# Fitting a minibinder to an SMI1-KNR4 protein

The covered surface spans helices, strands and loops, mixing acidic side chains with exposed tyrosines. It belongs to the target, an SMI1-KNR4 cell-wall protein from Pseudonocardiaceae, and the binder is a helical miniprotein of 94 residues. All structures and binding outcomes here are computed, not measured.

Target sequence: MPDTVDDVVEHLVSLGLAAREDLVPCSATEIEEIRAVQRVPALPGQYVDFLRTMGRSAGRFLRGSDFFYPQLVELVEEARDLLAENDVAHLMLPGSVVVGLHQGYQVYWMEPGEPSGRVHWYDEGEESVTRSWPSLVDFLVAQADEQKRVIDTYRL

Starting binder: MRREMRRLLRESVRLMTRLSSRYEEVAEKATEFVSEVTGEPEEEIEERIERMYREVGGMKPLFEIVGQAAMDNFEEEPEKVVEALRRFIEELER

A model of the two together, with the target as the first chain:
């Protein structure tokens, strides 16, 4: 039922993955830098909302991955190069926005669309997209639920 | 140096994947790497690997534990992490 970034925040808090004060936003200047590096005329609204809310950090959420400014700025070209090196550049539609990279071998990107395009996950070495979600919010909720499950399983 | 760390992590995942038939040997080297970087006792690392393996299976637990150790320690000791990754790759290539 979450359909906004504010709903994602409520979910993160309820799972104990972040307190509201742990959420560090990007500034408008940092968001513009991200847009420019992505080479798109505009970022999807849900991605702007994500960046405005937790674009620099989000407590425990997504820690250990590169989803946050400033590391994200370096990742965009690196992620696109990874797909090209694996002969799967065609998986990423023109106008897509790279949203994250997990430890150099998993790429996450979002298709064009408003308020969000579809989000894709690619594991290096595969011939096709590993998994997809209808929107950034759906993706973020799924990652939060998985992270909570992992924490509970290992008693972390 | 952060891009170099990511490049080495990517290379290590490719290598560990190619060596999946030798899982026990790869897990031992991954444990040694993680212990070197984090300072944790190897038995604690082995227990964590085993728990993750039961959950997920395959080589992915090793990718995750190696990557987490590197990412968590890079900001404080970047040269140490990068050098440890190079040694890890070299040991896997033998």
């Amino acid at each position: 039922m979450p359909d906004t970034v504010d709903d994602v925040v409520e979910h993160l808090v309820s799972l104990g993955l972040a307190a509201r004060e742990d959420l560090v936003p990007c500034s408008a200047t940092e968001i513009e830098e991200i847009r420019a590096v992505q080479r798109v005329p505009a970022l999807p609204g849900q991605y702007v909302d994500f960046l405005r809310t937790m674009g620099r950090s989000a407590g425990r959420f997504l820690r250990g991955s590169d989803f946050f400014y400033p590391q994200l700025v370096e990742l965009v070209e690196e992620a696109r190069d990874l797909l090209a090196e694996n002969d799967v550049a065609h998986l990423m539609l023109p106008g897509s926005v790279v949203v994250g990279l997990h430890q150099g071998y998993q790429v996450y990107w979002m298709e064009p669309g408003e308020p969000s395009g579809r989000v894709h996950w690619y594991d290096e070495g595969e011939e096709s997209v590993t998994r997809s979600w209808p929107s950034l919010v759906d993706f973020l909720v799924a990652q939060a639920d998985e992270q909570k499950r992992v924490i509970d399983t290992y008693r972390l | 140096m952060r891009r170099e760390m990511r490049r080495l992590l990517r290379e290590s995942v490719r290598l560990m994947t190619r060596l999946s038939s030798r899982y026990e040997e790869v897990a031992e080297k991954a444990t040694e790497f993680v212990s070197e970087v984090t300072g944790e006792p190897e038995e604690e690392i082995e227990e964590r690997i085993e728990r993750m393996y039961r959950e997920v299976g395959g080589m992915k637990p090793l990718f995750e534990i190696v990557g987490q150790a590197a990412m968590d320690n890079f900001e404080e000791e970047p040269e140490k992490v990068v050098e440890a990754l190079r040694r890890f790759i070299e040991e896997l290539e033998r």

Each design modifies the incumbent, the best binder so far. Numbered residues belong to the binder unless marked as the target's.

## Helix 1 and its neighbours

Problem: Arg6 forms salt bridges with target Glu74 and Glu78, while Met52 in helix 3 rests against target Tyr154. Would Arg6→His + Met52→Tyr lose grip?

Solution: Yes, its predicted grip loosens, and no reliable binding position emerges. Histidine, short and mostly neutral, probably serves the glutamates poorly, though either substitution could be responsible.

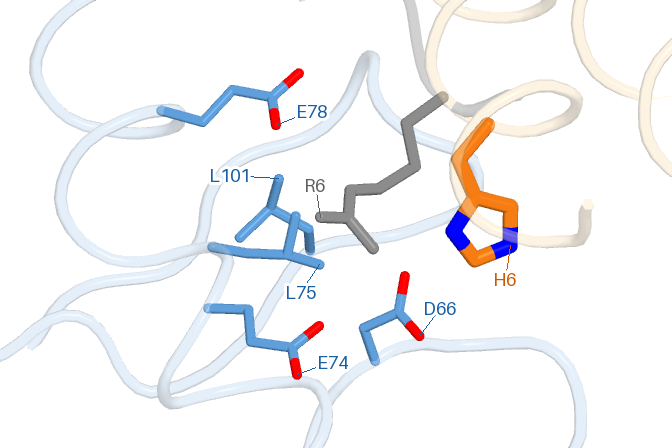
Arg6→His near target Asp66, Glu74 and Glu78, with the old side chain gray, the new orange and target residues blue. Dashes in these pictures mark polar contacts in a single prediction; the text follows the consensus of the predictions, so the two can differ.

Problem: Arg6 pairs with those glutamates, and Arg14 with target Glu85 and Glu124. Can I order Arg6→Lys + Arg14→Tyr without worrying about losing binding?

Solution: No, predicted binding drops sharply, and the placement is uncertain. Lysine keeps the charge but lacks arginine's broad hydrogen-bonding tip, while tyrosine removes a charge. Either may matter on an acidic surface.

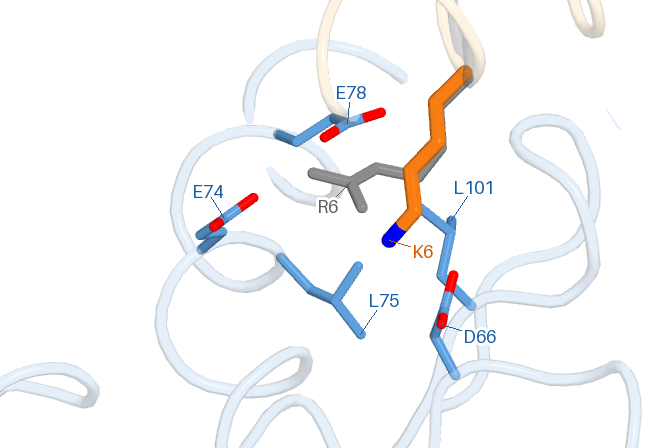
Arg6→Lys, overlaid on the incumbent's pose, near target Asp66, Glu74 and Glu78.

Problem: Ser12 makes no lasting target contact, and Met71 in helix 4 lies against target Gly64. How should Ser12→Leu + Met71→Lys rank against the incumbent?

Solution: Far below it in predicted binding. The new contacts cannot be placed. Lysine may be costly to bury against the target's loop, or leucine may disturb the binder's fold.

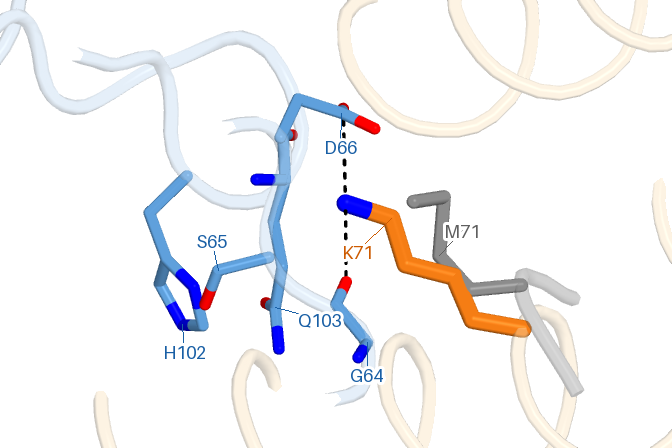
Met71→Lys near target Gly64, Ser65 and Gln103.

Problem: Arg10 lies against target Leu82 and Gly104 and bridges to target Glu85 and Glu124. Phe63 in helix 4 meets target Tyr105. Would Arg10→His + Phe63→Asp lose grip?

Solution: Yes, its modelled grip loosens greatly, with no dependable pose. Removing a positive charge while adding a negative one plausibly clashes with the target's acidity.

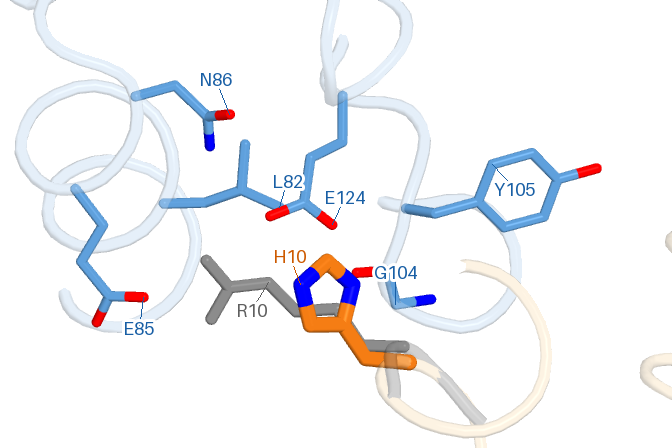
Arg10→His, overlaid on the incumbent's pose, near target Leu82, Glu85 and Glu124.

Problem: Val13 touches target Tyr105, and Met71 touches target Gly64. Can I order Val13→Asp + Met71→Leu without risking binding?

Solution: No, binding is expected to fall steeply, and the docking is unresolved. Aspartate probably suits the aromatic ring less than nonpolar valine does, although branched leucine may also fit poorly.

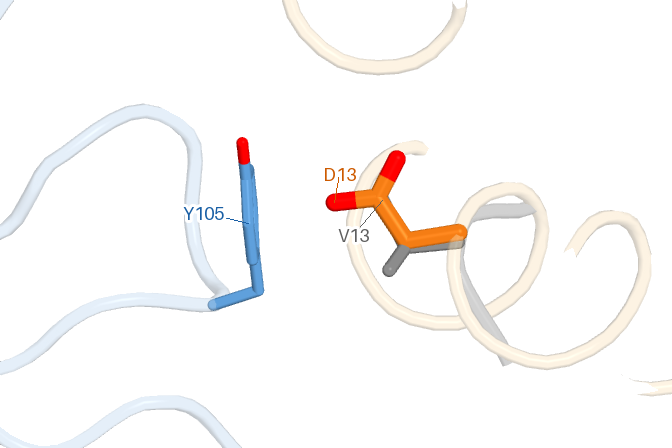
Val13→Asp, overlaid on the incumbent's pose, beside target Tyr105.

## Around the target's tyrosines

Problem: Ser20, in a loop, has no regular target partner, while Phe63 leans on target Tyr105. Where should Ser20→Glu + Phe63→His rank?

Solution: About level in predicted binding, so the incumbent stays. Glu20 remains unengaged, His63 only grazes target Gln103 and Tyr105, and Arg6 gains contact with target Gly104. Phenylalanine seems dispensable here.

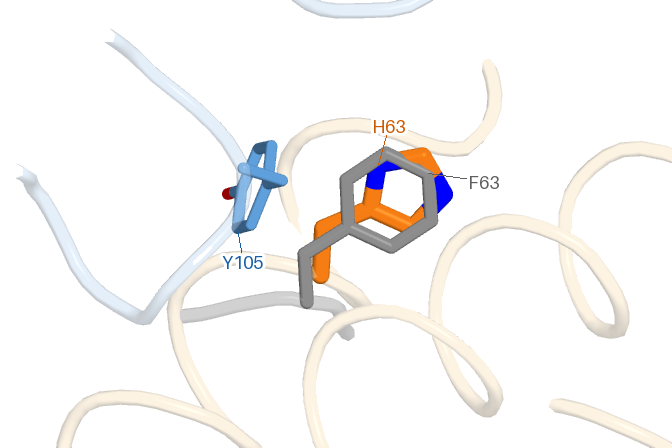
Phe63→His beside target Tyr105.

Problem: Neither Tyr53 in helix 3 nor Val82 in helix 5 consistently touches the target. Would Tyr53→Arg + Val82→Ile lose grip?

Solution: No, its computed grip stays about the same, probably because the new side chains also stay off the interface. The starting binder remains the incumbent.

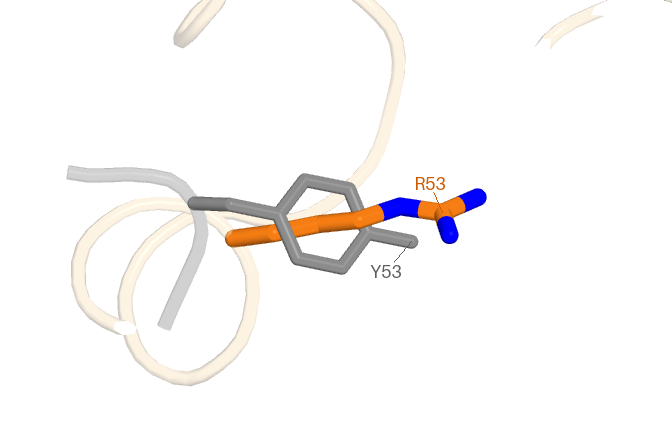
Tyr53→Arg, with no target residue close enough to show.

Problem: Met16 in helix 1 has no lasting target contact, and Arg51 in helix 3 rests on target Tyr154. Can I order Met16→Arg + Arg51→Leu without losing binding?

Solution: Yes, binding is predicted to improve, and this becomes the incumbent. Leu51 still meets target Tyr154, while Arg16 finds no stable partner. Arg6 and Met71 gain target Gly104 and Gln103, respectively, while Arg14 and Phe63 lose target Glu85 and Tyr105. These exchanges do not clearly explain the gain or single out either substitution.

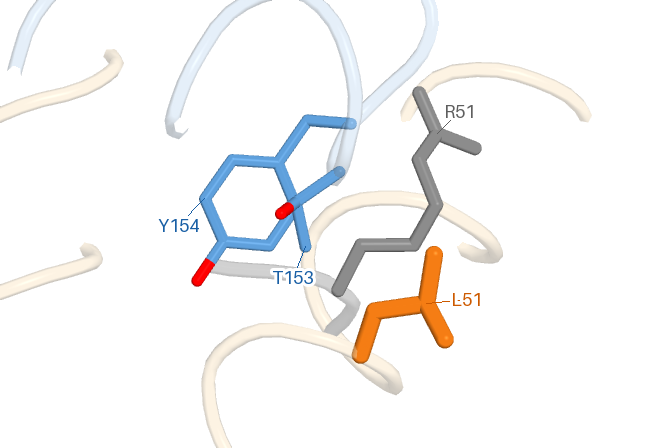
Arg51→Leu beside target Thr153 and Tyr154.

## The salt bridges

Problem: Arg6 now pairs with target Asp66, Glu74 and Glu78, and Lys60 in helix 4 with target Asp123. How should Arg6→Asn + Lys60→His rank?

Solution: Below the incumbent in predicted binding. Asn6 hydrogen-bonds to target Asp66 but misses the glutamates, and His60 merely brushes target Tyr105. Glu55 also loses target Arg149. The missing salt bridges are the likely cost.

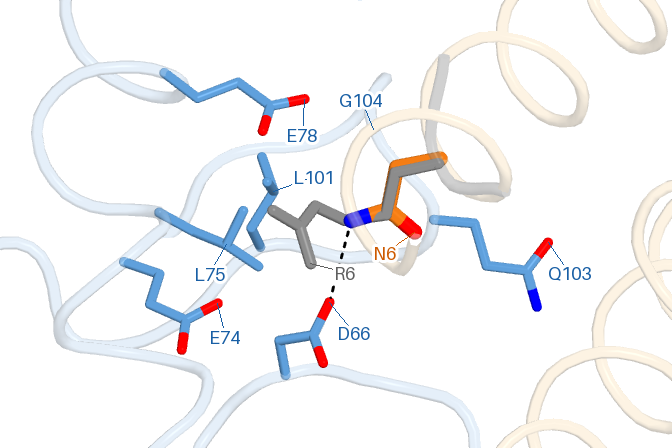
Arg6→Asn near target Asp66, Glu74, Glu78 and Gly104.

Problem: Arg2 in helix 1 pairs with target Asp66 and touches target Gln71. Glu55 in helix 3 pairs with target Arg149 and hydrogen-bonds to target Tyr154. Would Arg2→Pro + Glu55→Asp lose grip?

Solution: Yes, its predicted grip loosens. Asp55 preserves the glutamate's interactions, but Pro2 holds nothing, and Met71 slips from target Ser65 and Gln103. Suspicion falls on the loss of Arg2.

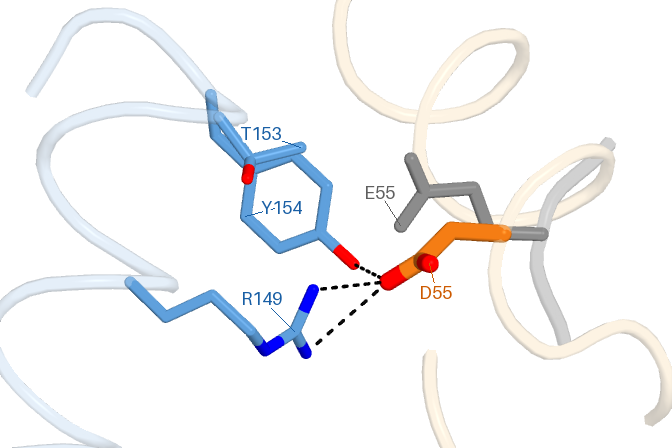
Glu55→Asp near target Arg149, Thr153 and Tyr154.

Problem: The incumbent's Glu55 still engages target Arg149 and Tyr154. Can I order Glu55→Asp alone without risking binding?

Solution: Yes, predicted binding improves, and Asp55 is carried forward. It keeps the salt bridge and hydrogen bond while settling against target Thr153 and Tyr154, so the shorter acid seems to fit more snugly. This also implicates Arg2→Pro in the previous loss.

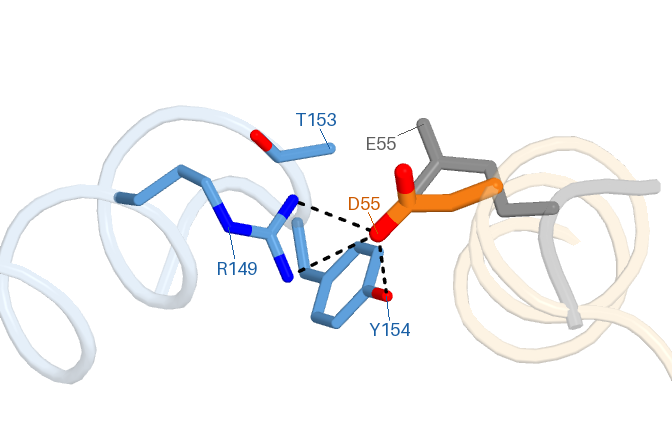
Glu55→Asp alone, beside target Arg149, Thr153 and Tyr154.

## Target Gln103 and the surrounding surface

Problem: In helix 1, Leu9 rests on target Gln103 and Val13 on target Tyr105. How should Leu9→Tyr + Val13→Tyr rank?

Solution: Far below the incumbent in computed binding. The tyrosines keep those partners, and new hydrogen bonds appear, including Tyr13 to target Asp123. However, Arg6 loses target Asp66, and Glu64 stops packing against target His102. The contacts hardly explain so large a drop, though bulky rings may strain the fit.

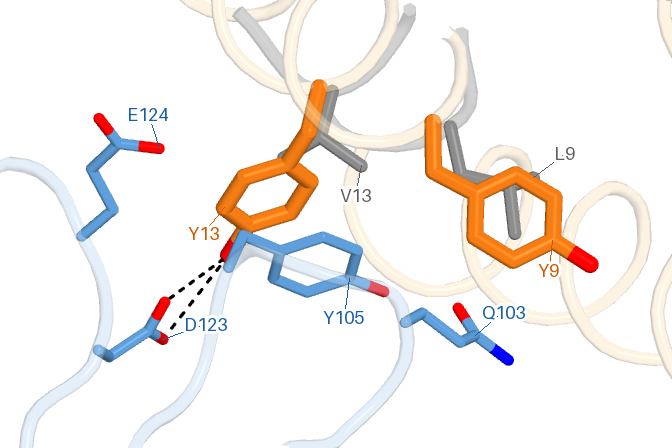
Leu9→Tyr + Val13→Tyr near target Gln103, Tyr105 and Asp123.

Problem: Leu51 lies against target Tyr154, while Gln68 in helix 4 skims target Arg63, Gly64 and Gln103. Would Leu51→Arg + Gln68→Asn lose grip?

Solution: No, its modelled grip tightens, making it the incumbent. Asn68 hydrogen-bonds to target Gln103. The restored Arg51 hydrogen-bonds to the backbone of target Tyr154 and lies along that residue and target Arg155, despite the like charge. Either substitution could supply the gain.

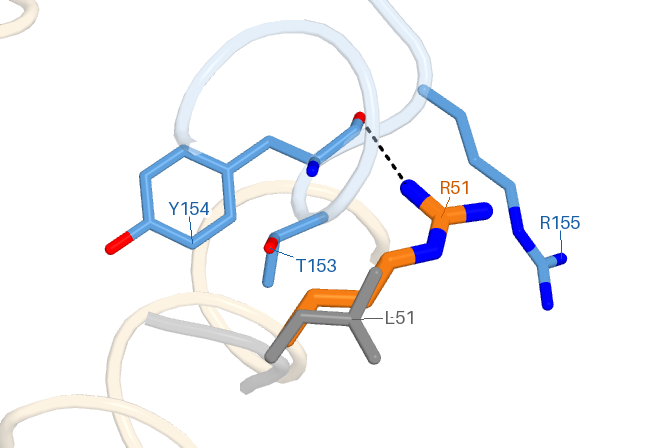
Leu51→Arg beside target Thr153, Tyr154 and Arg155.

Problem: Ile65 in helix 4 has no regular target contact, and Asn68 hydrogen-bonds to target Gln103. Can I order Ile65→Phe + Asn68→Gln without losing binding?

Solution: No, predicted binding drops sharply. Phe65 stays off the target, and Gln68 gives up the hydrogen bond for glancing contact, perhaps because it is too long. Asp72 also loses its salt bridge to target Arg63, and Arg51 and Asp55 lose some packing.

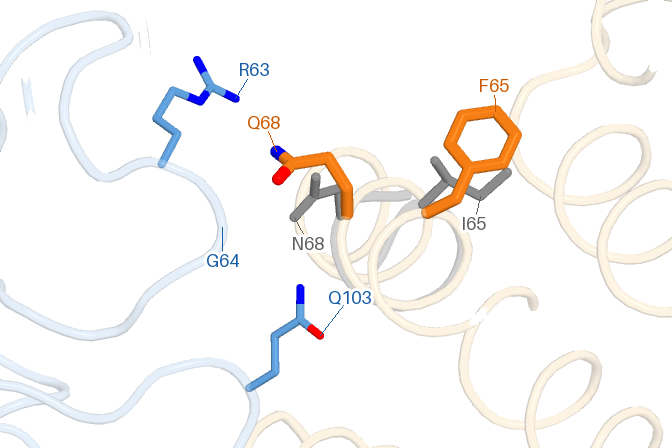
Ile65→Phe + Asn68→Gln, with target Arg63, Gly64 and Gln103.

Problem: Ile65 still has no target partner in the incumbent. How should Ile65→Phe alone rank?

Solution: Below the incumbent in predicted binding. Phe65 gains no contact, yet Arg48 loses target Leu156 and Arg51 loses target Tyr154, suggesting that the ring displaces helix 3. The drop is milder than with Asn68→Gln included, which supports asparagine at position 68.

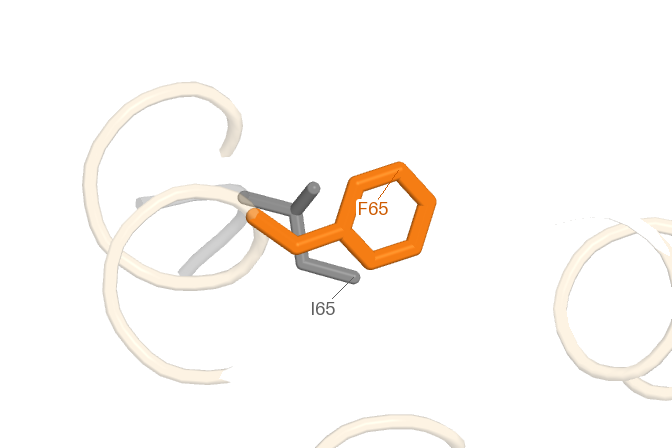
Ile65→Phe, with no target residue close enough to show.

## The whole interface

The best design carries Met16→Arg + Glu55→Asp + Gln68→Asn, with position 51 back at arginine. Its predicted binding is far better than the start's, and its interface is modelled with confidence.

Final binder: MRREMRRLLRESVRLRTRLSSRYEEVAEKATEFVSEVTGEPEEEIEERIERMYRDVGGMKPLFEIVGNAAMDNFEEEPEKVVEALRRFIEELER

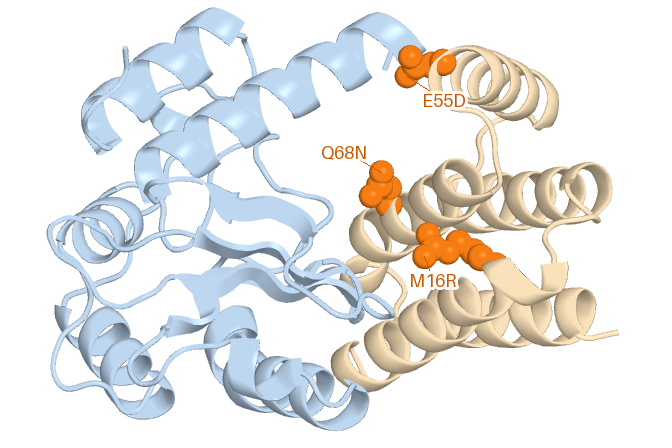
The final complex, with the target pale blue, the binder pale orange and side chains that differ from the start as orange spheres.

The predictions favor positive side chains facing the target's acids: Arg2, Arg6, Arg10 and Arg14 in helix 1, and Lys60 in helix 4. Beside them, they favor modest nonpolar residues, Leu9 and Val13, against target Gln103 and Tyr105. Because these positions change only in paired substitutions, their individual contributions are inferred.

In helix 3, they favor a short acid at position 55 for target Arg149, with Arg51 and Met52 against target Tyr154. In helix 4, they favor a short amide at position 68 for target Gln103, alongside hydrogen bonding from Glu64, packing from Met71 and a salt bridge from Asp72.

They disfavor replacing helix 1's contacting arginines, putting acids or large rings on its nonpolar patch, replacing Met71, and adding bulk at position 65, even though it makes no steady contact with the target.